Engineer: The target is a CesT family type III secretion system chaperone from Enterobacterales.

Target sequence: MMRSDKILKEFGNHIGVRNMIFDHQRSCSLMINKDNVIIINDIQDTSIMISCIIGPVSKQQISDSKTAMELLSMNMLFAAENGPYVGYEPNSSALVLSVTNNHEEMSPLIMESQISYLLQNKQHVTSTLAERGINLI

Starting nanobody, numbered sequentially: EVQLVESGGGLVQPGGSLRLSCAASDYLSSIFIVGWYRQAPGKGREFVAAIYSDGSTRYADSVKGRFTISRDNSKNTVYLQMNSLRAEDTAVYYCAAVKNRGSRKAYWGQGTQVTVSS

Predicted structure:
């Protein structure tokens, strides 16, 4: 059993979900509060990446330079805070907010705090884009 | 920086009770999560219970109904009341805290030994 498998199992016990396991792609998905998708990925048993799906974006929207510049600007602000990063997943056409942590010091308390942080920042990203006329649907 | 000091461990007979204390160096009201973990010899660290800044609690299945976590903000102390103790509860018990949402660091106490033996 890899260290990441133990961490995921411990996190499952912490939140009351029995037998949390990674799939064959080393990924595990959770639904929080009915409409927040959280994805946990094992990265070669060295790191755990936790991601929150912000929402779908059309290829037309993401090809727009205004949208791209806003996302790049947000990432500079996030970098200054040692925060998460915004990415675009082209296969699912979704914006994703992610944070990666070394698994050596990972614990269920840290995982829950990271998830809470991602959900808080998902709302911030959505609101900031909307303020600038970029509405995700 | 949060410093945590556990106390209240000891030797107890099966079926007995102990109350562990975790004193924090910072105001408990400013700490997002405080939890208890335990580690038996040759085993990994195991989640026991947690209490959140909003007062909600979580427990491992192995301790539900026997252990109760609580906090006293005026004393900056989190308690773990352990009832109906069993031999398998023998471990070093650690207090841990995560100060803020998004923190990548947890603070750990030095641990207190609990031994359940006749």
């Amino acid at each position: 059993m890899m260290r990441s498998d133990k961490i995921l199992k411990e996190f499952g016990n912490h939140i009351g979900v029995r037998n949390m396991i990674f799939d064959h792609q080393r990924s595990c998905s959770l639904m929080i509060n009915k409409d927040n998708v959280i994805i946990i990925n094992d990265i070669q048993d060295t790191s755990i990446m936790i991601s929150c799906i912000i929402g779908p974006v059309s290829k037309q929207q993401i090809s727009d330079s205004k949208t791209a510049m806003e996302l790049l600007s947000m990432n500079m602000l996030f970098a200054a805070e040692n925060g998460p990063y915004v990415g675009y997943e082209p296969n699912s056409s979704a914006l994703v907010l992610s944070v990666t942590n070394n698994h050596e010091e990972m614990s269920p308390l840290i995982m829950e705090s990271q998830i809470s942080y991602l959900l808080q920042n998902k709302q911030h990203v959505t609101s900031t884009l909307a303020e600038r006329g970029i509405n995700l649907i | 920086e949060v410093q945590l000091v556990e106390s209240g461990g000891g030797l107890v007979q099966p079926g007995g009770s102990l109350r562990l204390s975790c004193a924090a160096s910072d105001y408990l009201s400013s700490i997002f999560i405080v939890g208890w973990y335990r580690q038996a010899p040759g085993k990994g660290r195991e989640f026991v219970a947690a209490i959140y800044s909003d007062g909600s609690t979580r427990y491992a299945d192995s301790v539900k109904g026997r252990f109760t976590i609580s906090r006293d903000n005026s004393k900056n102390t989190v308690y773990l009341q352990m009832n109906s103790l069993r031999a398998e509860d023998t471990a070093v018990y650690y207090c841990a805290a995560v100060k803020n949402r998004g923190s990548r660091k947890a603070y750990w106490g030095q641990g207190t030994q609990v031994t359940v033996s006749s």

All structures and outcomes here are computed predictions, not measurements.

Estimate whether G to I at position 102, in CDR3, improves, impairs or maintains binding.

Analyst: It likely impairs it. The glycine backbone hydrogen-bonds to target S113 and Q114, whereas the variant has no reliable modelled placement. A branched side chain may not fit this close approach.

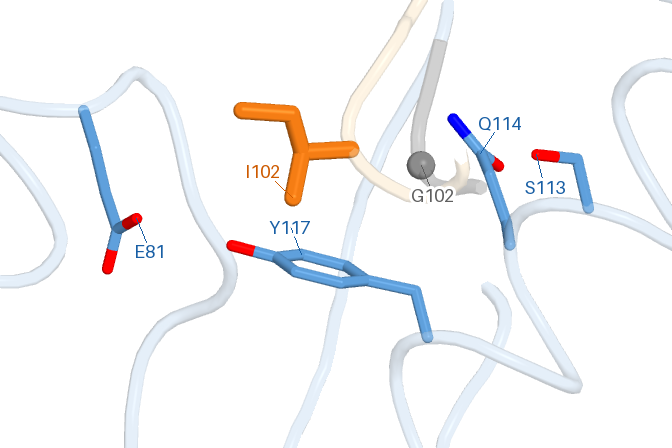
G to I at position 102 near target S113 and Q114, with the old side chain gray, the new one orange and target residues blue. These views use one predicted model apiece and draw its polar contacts as dashes; the text follows the consensus of the predictions, so the two can differ.

Engineer: Does G to R at position 35, in CDR1, retain, exceed or fall short of the starting design's binding?

Analyst: It is predicted to fall short. Glycine only grazes target L109, and with arginine the complex becomes uncertain. A long, charged side chain probably fits poorly beside that leucine.

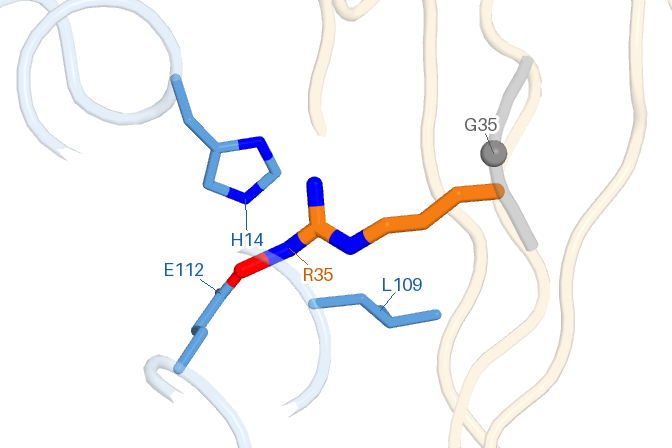
G to R at position 35, with target H14, L109 and E112.

Engineer: Would V to Y at position 98, in CDR3, bind better or worse?

Analyst: Worse, in the prediction. Valine rests against target L109, while tyrosine yields no dependable binding arrangement, perhaps because its ring needs more room.

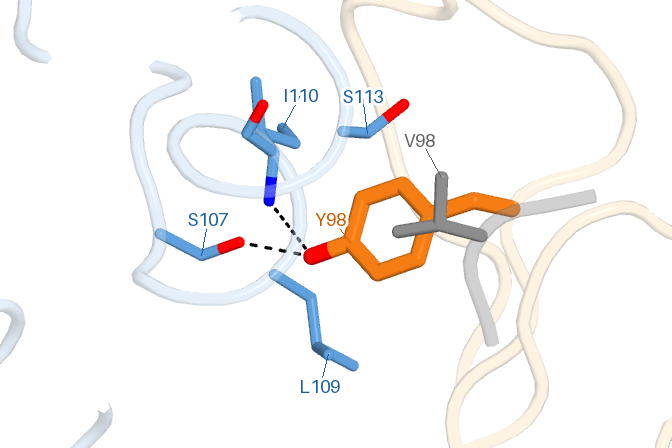
V to Y at position 98, with target L109, I110 and S113.

Engineer: Tell me whether R to Y at position 101, in CDR3, affects binding.

Analyst: It seems to: predicted binding weakens. Arginine hydrogen-bonds to target S116 and lies against Y117. The tyrosine variant cannot be placed with confidence, so the cause is unclear.

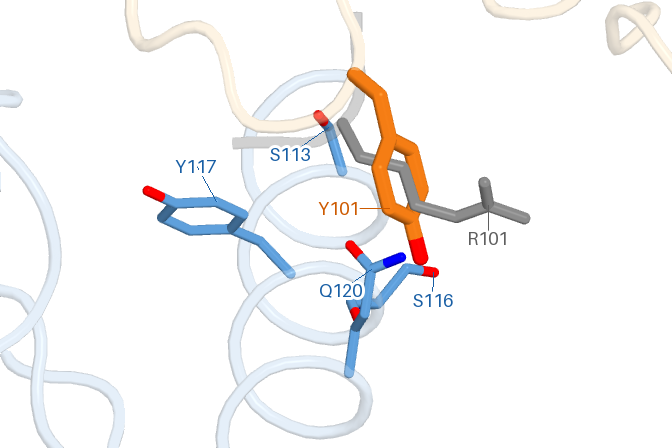
R to Y at position 101, with target S116, Y117 and Q120.

Engineer: After G to S at position 35 together with V to I at position 98, does binding go down?

Analyst: Yes, it is expected to. Both original residues sit by target L109, and enlarging them leaves the complex uncertain. Either could be responsible. The starting design remains the current lead.

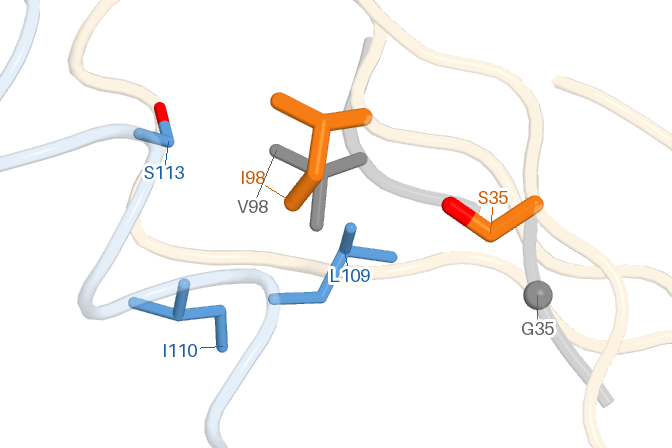
G to S at position 35 and V to I at position 98, with target L109, I110 and S113.

Engineer: How should Y to R at position 52, in CDR2, rank against the current lead?

Analyst: Above it in predicted binding, so it carries forward. Tyrosine hydrogen-bonds to target H14 and E112. Arginine gives up the H14 bond but forms a salt bridge with E112, which binder I33 now touches too. The charge pairing plausibly outweighs the losses, which include binder S103's backbone bonds to target S113 and Q114.

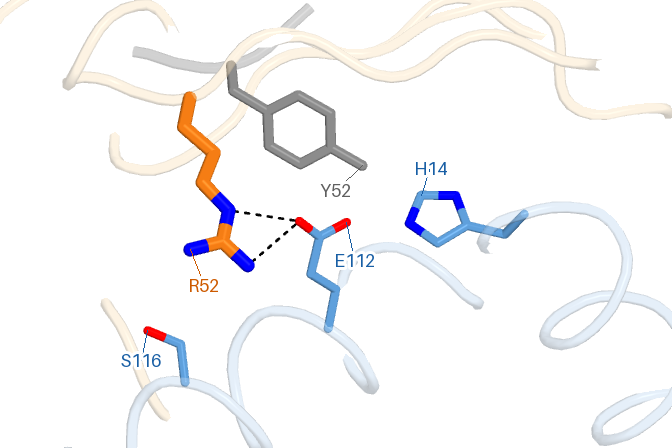
Y to R at position 52, with target H14 and E112.

Engineer: Estimate the effect of R to E at position 101.

Analyst: It likely maintains binding, and the current lead stays. Like arginine, glutamate hydrogen-bonds to target S116 and lies against Y117, suggesting that positive charge is unnecessary here.

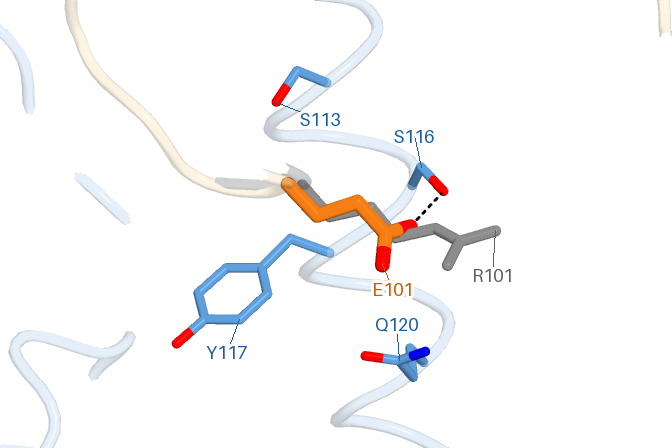
R to E at position 101, with target S116 and Y117.

Engineer: Does I to M at position 33, in CDR1, with A to D at position 106, in CDR3, retain the current lead's binding?

Analyst: It exceeds it in the prediction, and both are kept. Methionine preserves isoleucine's contacts with target L109 and E112. Aspartate preserves alanine's contact with target I110 and adds a hydrogen bond to S107. That bond may help, but this step cannot separate the two substitutions.

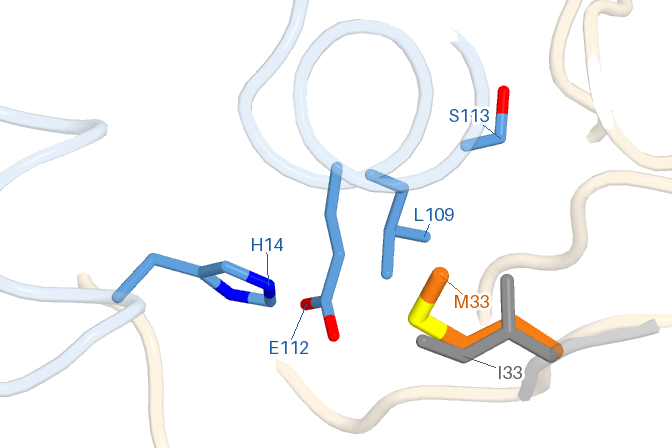
I to M at position 33, with target H14, L109 and E112.

Engineer: Would G to A at position 35 bind better or worse?

Analyst: Better, as modelled, so it joins the current lead. Glycine has no consistent contact, whereas alanine meets target L109. Binder A96 also reaches L109, and binder R58 gains hydrogen bonds to target H14. A methyl group seems to fill a small nonpolar gap that would suit arginine or serine less well.

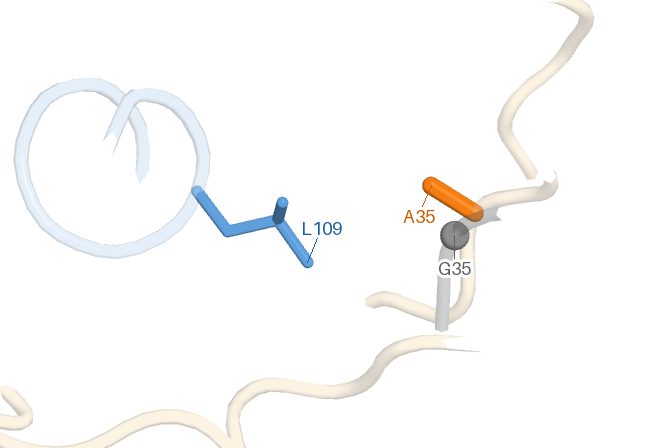
G to A at position 35, with target L109.

Engineer: Does G to D at position 102 affect binding?

Analyst: It seems to: predicted binding weakens greatly. Aspartate touches target Y117, but glycine's backbone bond to target S113 is gone. As with isoleucine, adding a side chain may prevent the backbones from meeting.

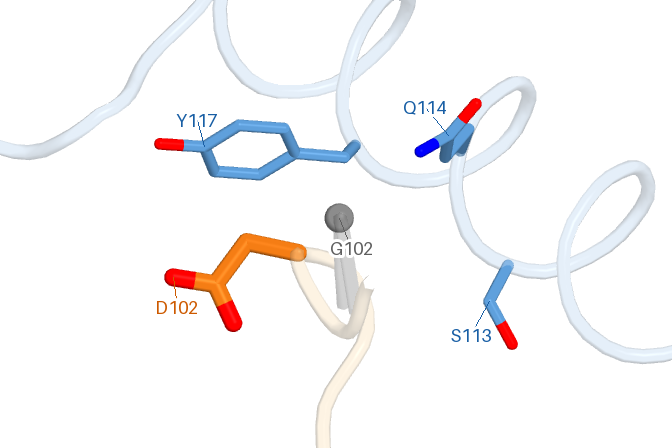
G to D at position 102, with target S113, Q114 and Y117.

Engineer: After R to S at position 52 and V to A at position 98, does binding drop?

Analyst: Yes, it is predicted to, so neither is kept. Serine loses the salt bridge to target E112. Valine by now touches target L109, I110 and S113, while alanine reaches only L109. Either loss could matter.

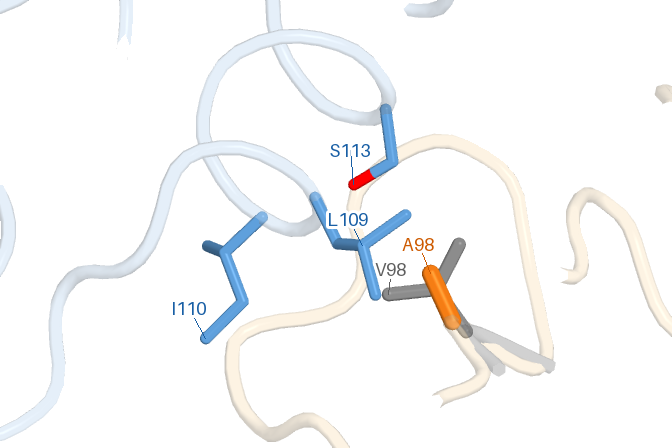
V to A at position 98, with target L109, I110 and S113.

Engineer: How should S to A at position 103 with R to K at position 104, both in CDR3, rank?

Analyst: Above the current lead in the prediction, and both carry forward. Serine's backbone bonds to target Q114, while alanine's bonds to S113 as well. Lysine gives up arginine's hydrogen bonds to target T100 and N101 and only brushes the surface. The added backbone bond may help, though neither substitution is isolated.

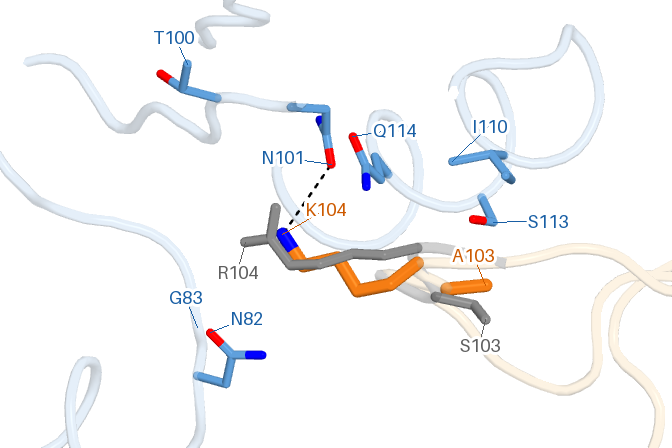
S to A at position 103 and R to K at position 104, with target T100, N101, S113 and Q114.

Engineer: Estimate the effect of R to Y at position 101 with G to M at position 102.

Analyst: It likely impairs binding severely. Tyrosine loses arginine's bond to target S116, and its backbone bonds to S113 and Q114. Methionine loses glycine's bond to S113 and lies against target G83, P84, V99, Q114 and Y117. Binder F32, M33 and A35 each lose a contact, suggesting that the loop's new fit disturbs CDR1.

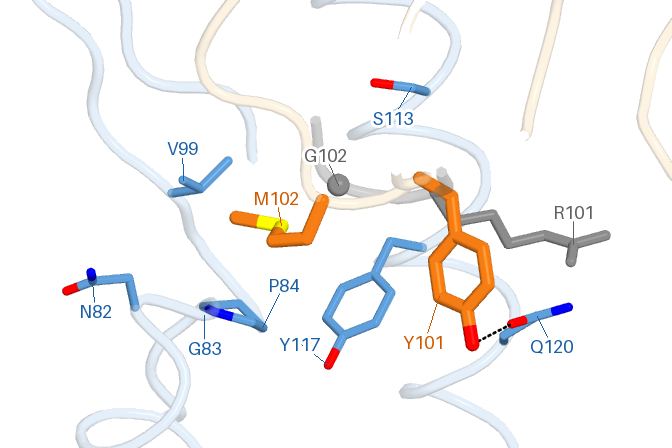
R to Y at position 101 and G to M at position 102, with target G83, P84, S113 and Y117.

Engineer: Does D to M at position 106 retain, exceed or fall short of the current lead's binding?

Analyst: It is predicted to fall far short. Methionine still touches target I110 but loses the hydrogen bond to S107, and the same three CDR1 contacts disappear. This suggests that aspartate's short, polar side chain helps position the binder.

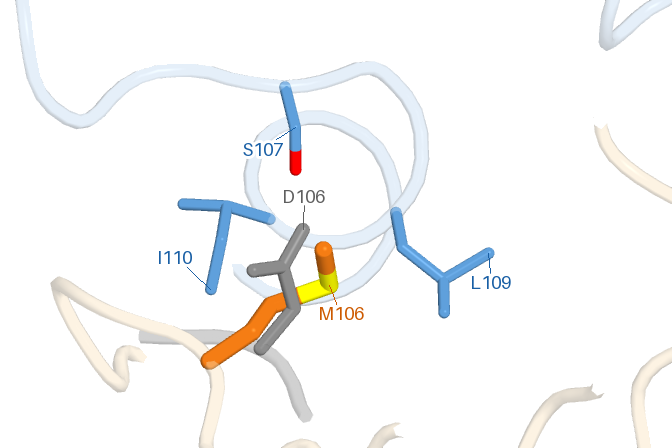
D to M at position 106, with target S107, L109 and I110.

Engineer: Would R to N at position 58, in CDR2, bind better or worse?

Analyst: Better, by prediction, and it becomes the current lead. Arginine contacts target H14 and I15 and forms a salt bridge with E112. Asparagine keeps only a hydrogen bond to the H14 backbone. These contacts don't explain the gain, though binder R52 may already satisfy E112.

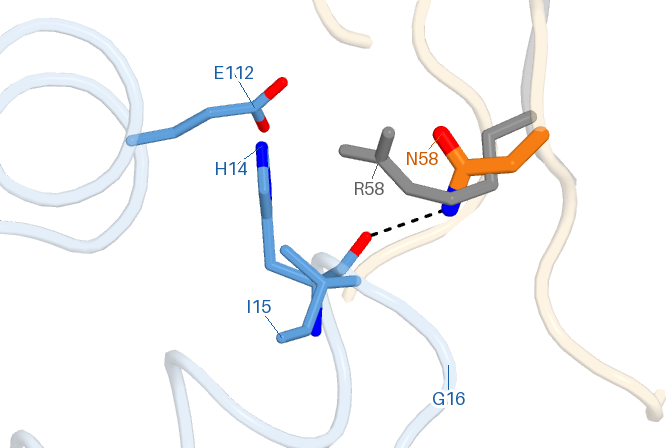
R to N at position 58, with target H14, I15 and E112.

Engineer: Tell me whether N to S at position 100, in CDR3, with D to F at position 106 affects binding.

Analyst: It seems to: predicted binding weakens sharply, with no trustworthy placement. Binder N100 only skims target S113, whereas D106 bonds to target S107. Phenylalanine cannot make that bond, which fits the methionine result, but the serine may contribute too.

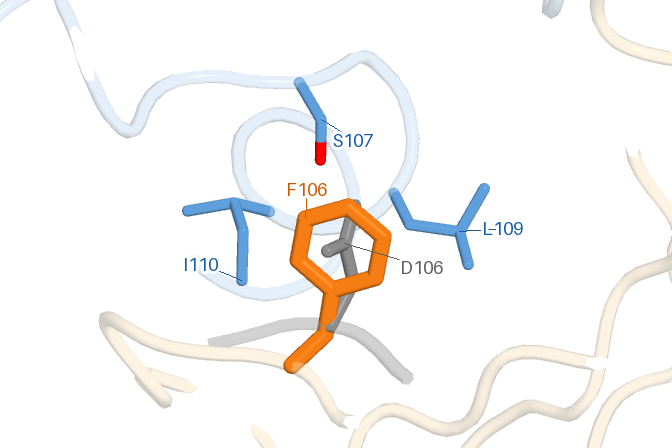
D to F at position 106, with target S107, L109 and I110.

Engineer: After F to T at position 32, in CDR1, and G to R at position 102, does binding go down?

Analyst: Yes, the predicted drop is large. Phenylalanine rests on target S113 and S116, while threonine scarcely reaches S113. Arginine gains a salt bridge to target E81 but loses glycine's backbone bond to S113. Binder R101 and A103 also lose their bonds to target S116 and S113, respectively. Both substitutions could share the blame.

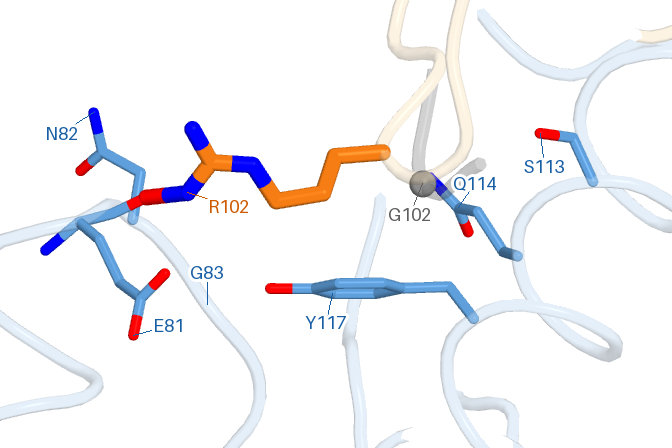
G to R at position 102, with target E81, S113 and Y117.

Engineer: How should R to L at position 101 rank?

Analyst: Level with the current lead in predicted binding, so arginine stays. Leucine keeps contact with target S116 and Y117 but loses the S116 hydrogen bond and the Q120 contact. Since glutamate is tolerated and tyrosine fares poorly, fit against this surface probably matters more than charge or hydrogen bonding.

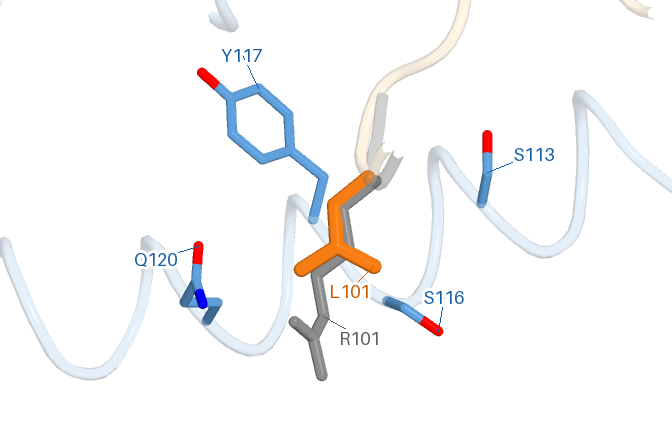
R to L at position 101, with target S116, Y117 and Q120.

Engineer: Which design is best overall?

Analyst: The one from step 15, with a confidently modelled interface and far better predicted binding than the start. It carries M33, A35, R52, N58, A103, K104 and D106.

Its sequence: EVQLVESGGGLVQPGGSLRLSCAASDYLSSIFMVAWYRQAPGKGREFVAAIRSDGSTNYADSVKGRFTISRDNSKNTVYLQMNSLRAEDTAVYYCAAVKNRGAKKDYWGQGTQVTVSS

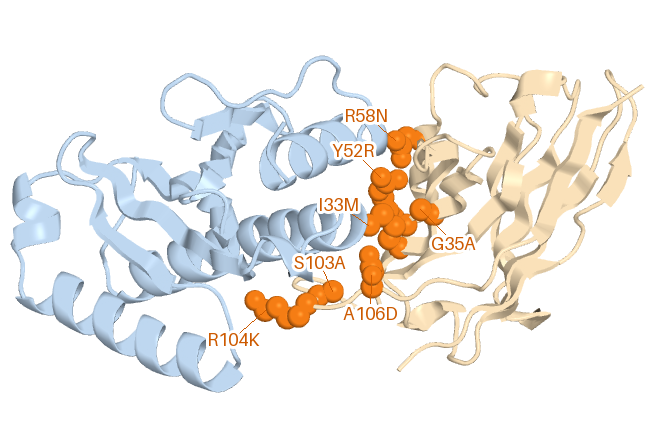
The whole final complex, with the target pale blue, the binder pale orange and side chains that differ from the start as orange spheres.

Engineer: What does this target want from a binder?

Analyst: The predictions favor a close fit along the target helix bearing L109, I110, E112 and S113. Around L109, they favor nonpolar binder residues of the right size: alanine at 35 and valine at 98, with M33 and A96 alongside. They favor arginine at binder position 52 to pair with target E112, and aspartate at 106 to bond with target S107.

Glycine is preferred at binder position 102, where it and A103 make backbone bonds to target S113, with A103 also reaching Q114. Position 101 accepts arginine, glutamate or leucine against target S116 and Y117. Asparagine is favored over arginine at 58, beside target H14, which binder Y37 and F47 also contact, while binder D61 pairs with target R18. Those three framework residues are never varied, so their importance is untested.

The predictions argue against replacing binder G102, putting tyrosine at 98 or 101, placing arginine at 35, or using a large hydrophobic side chain at 106.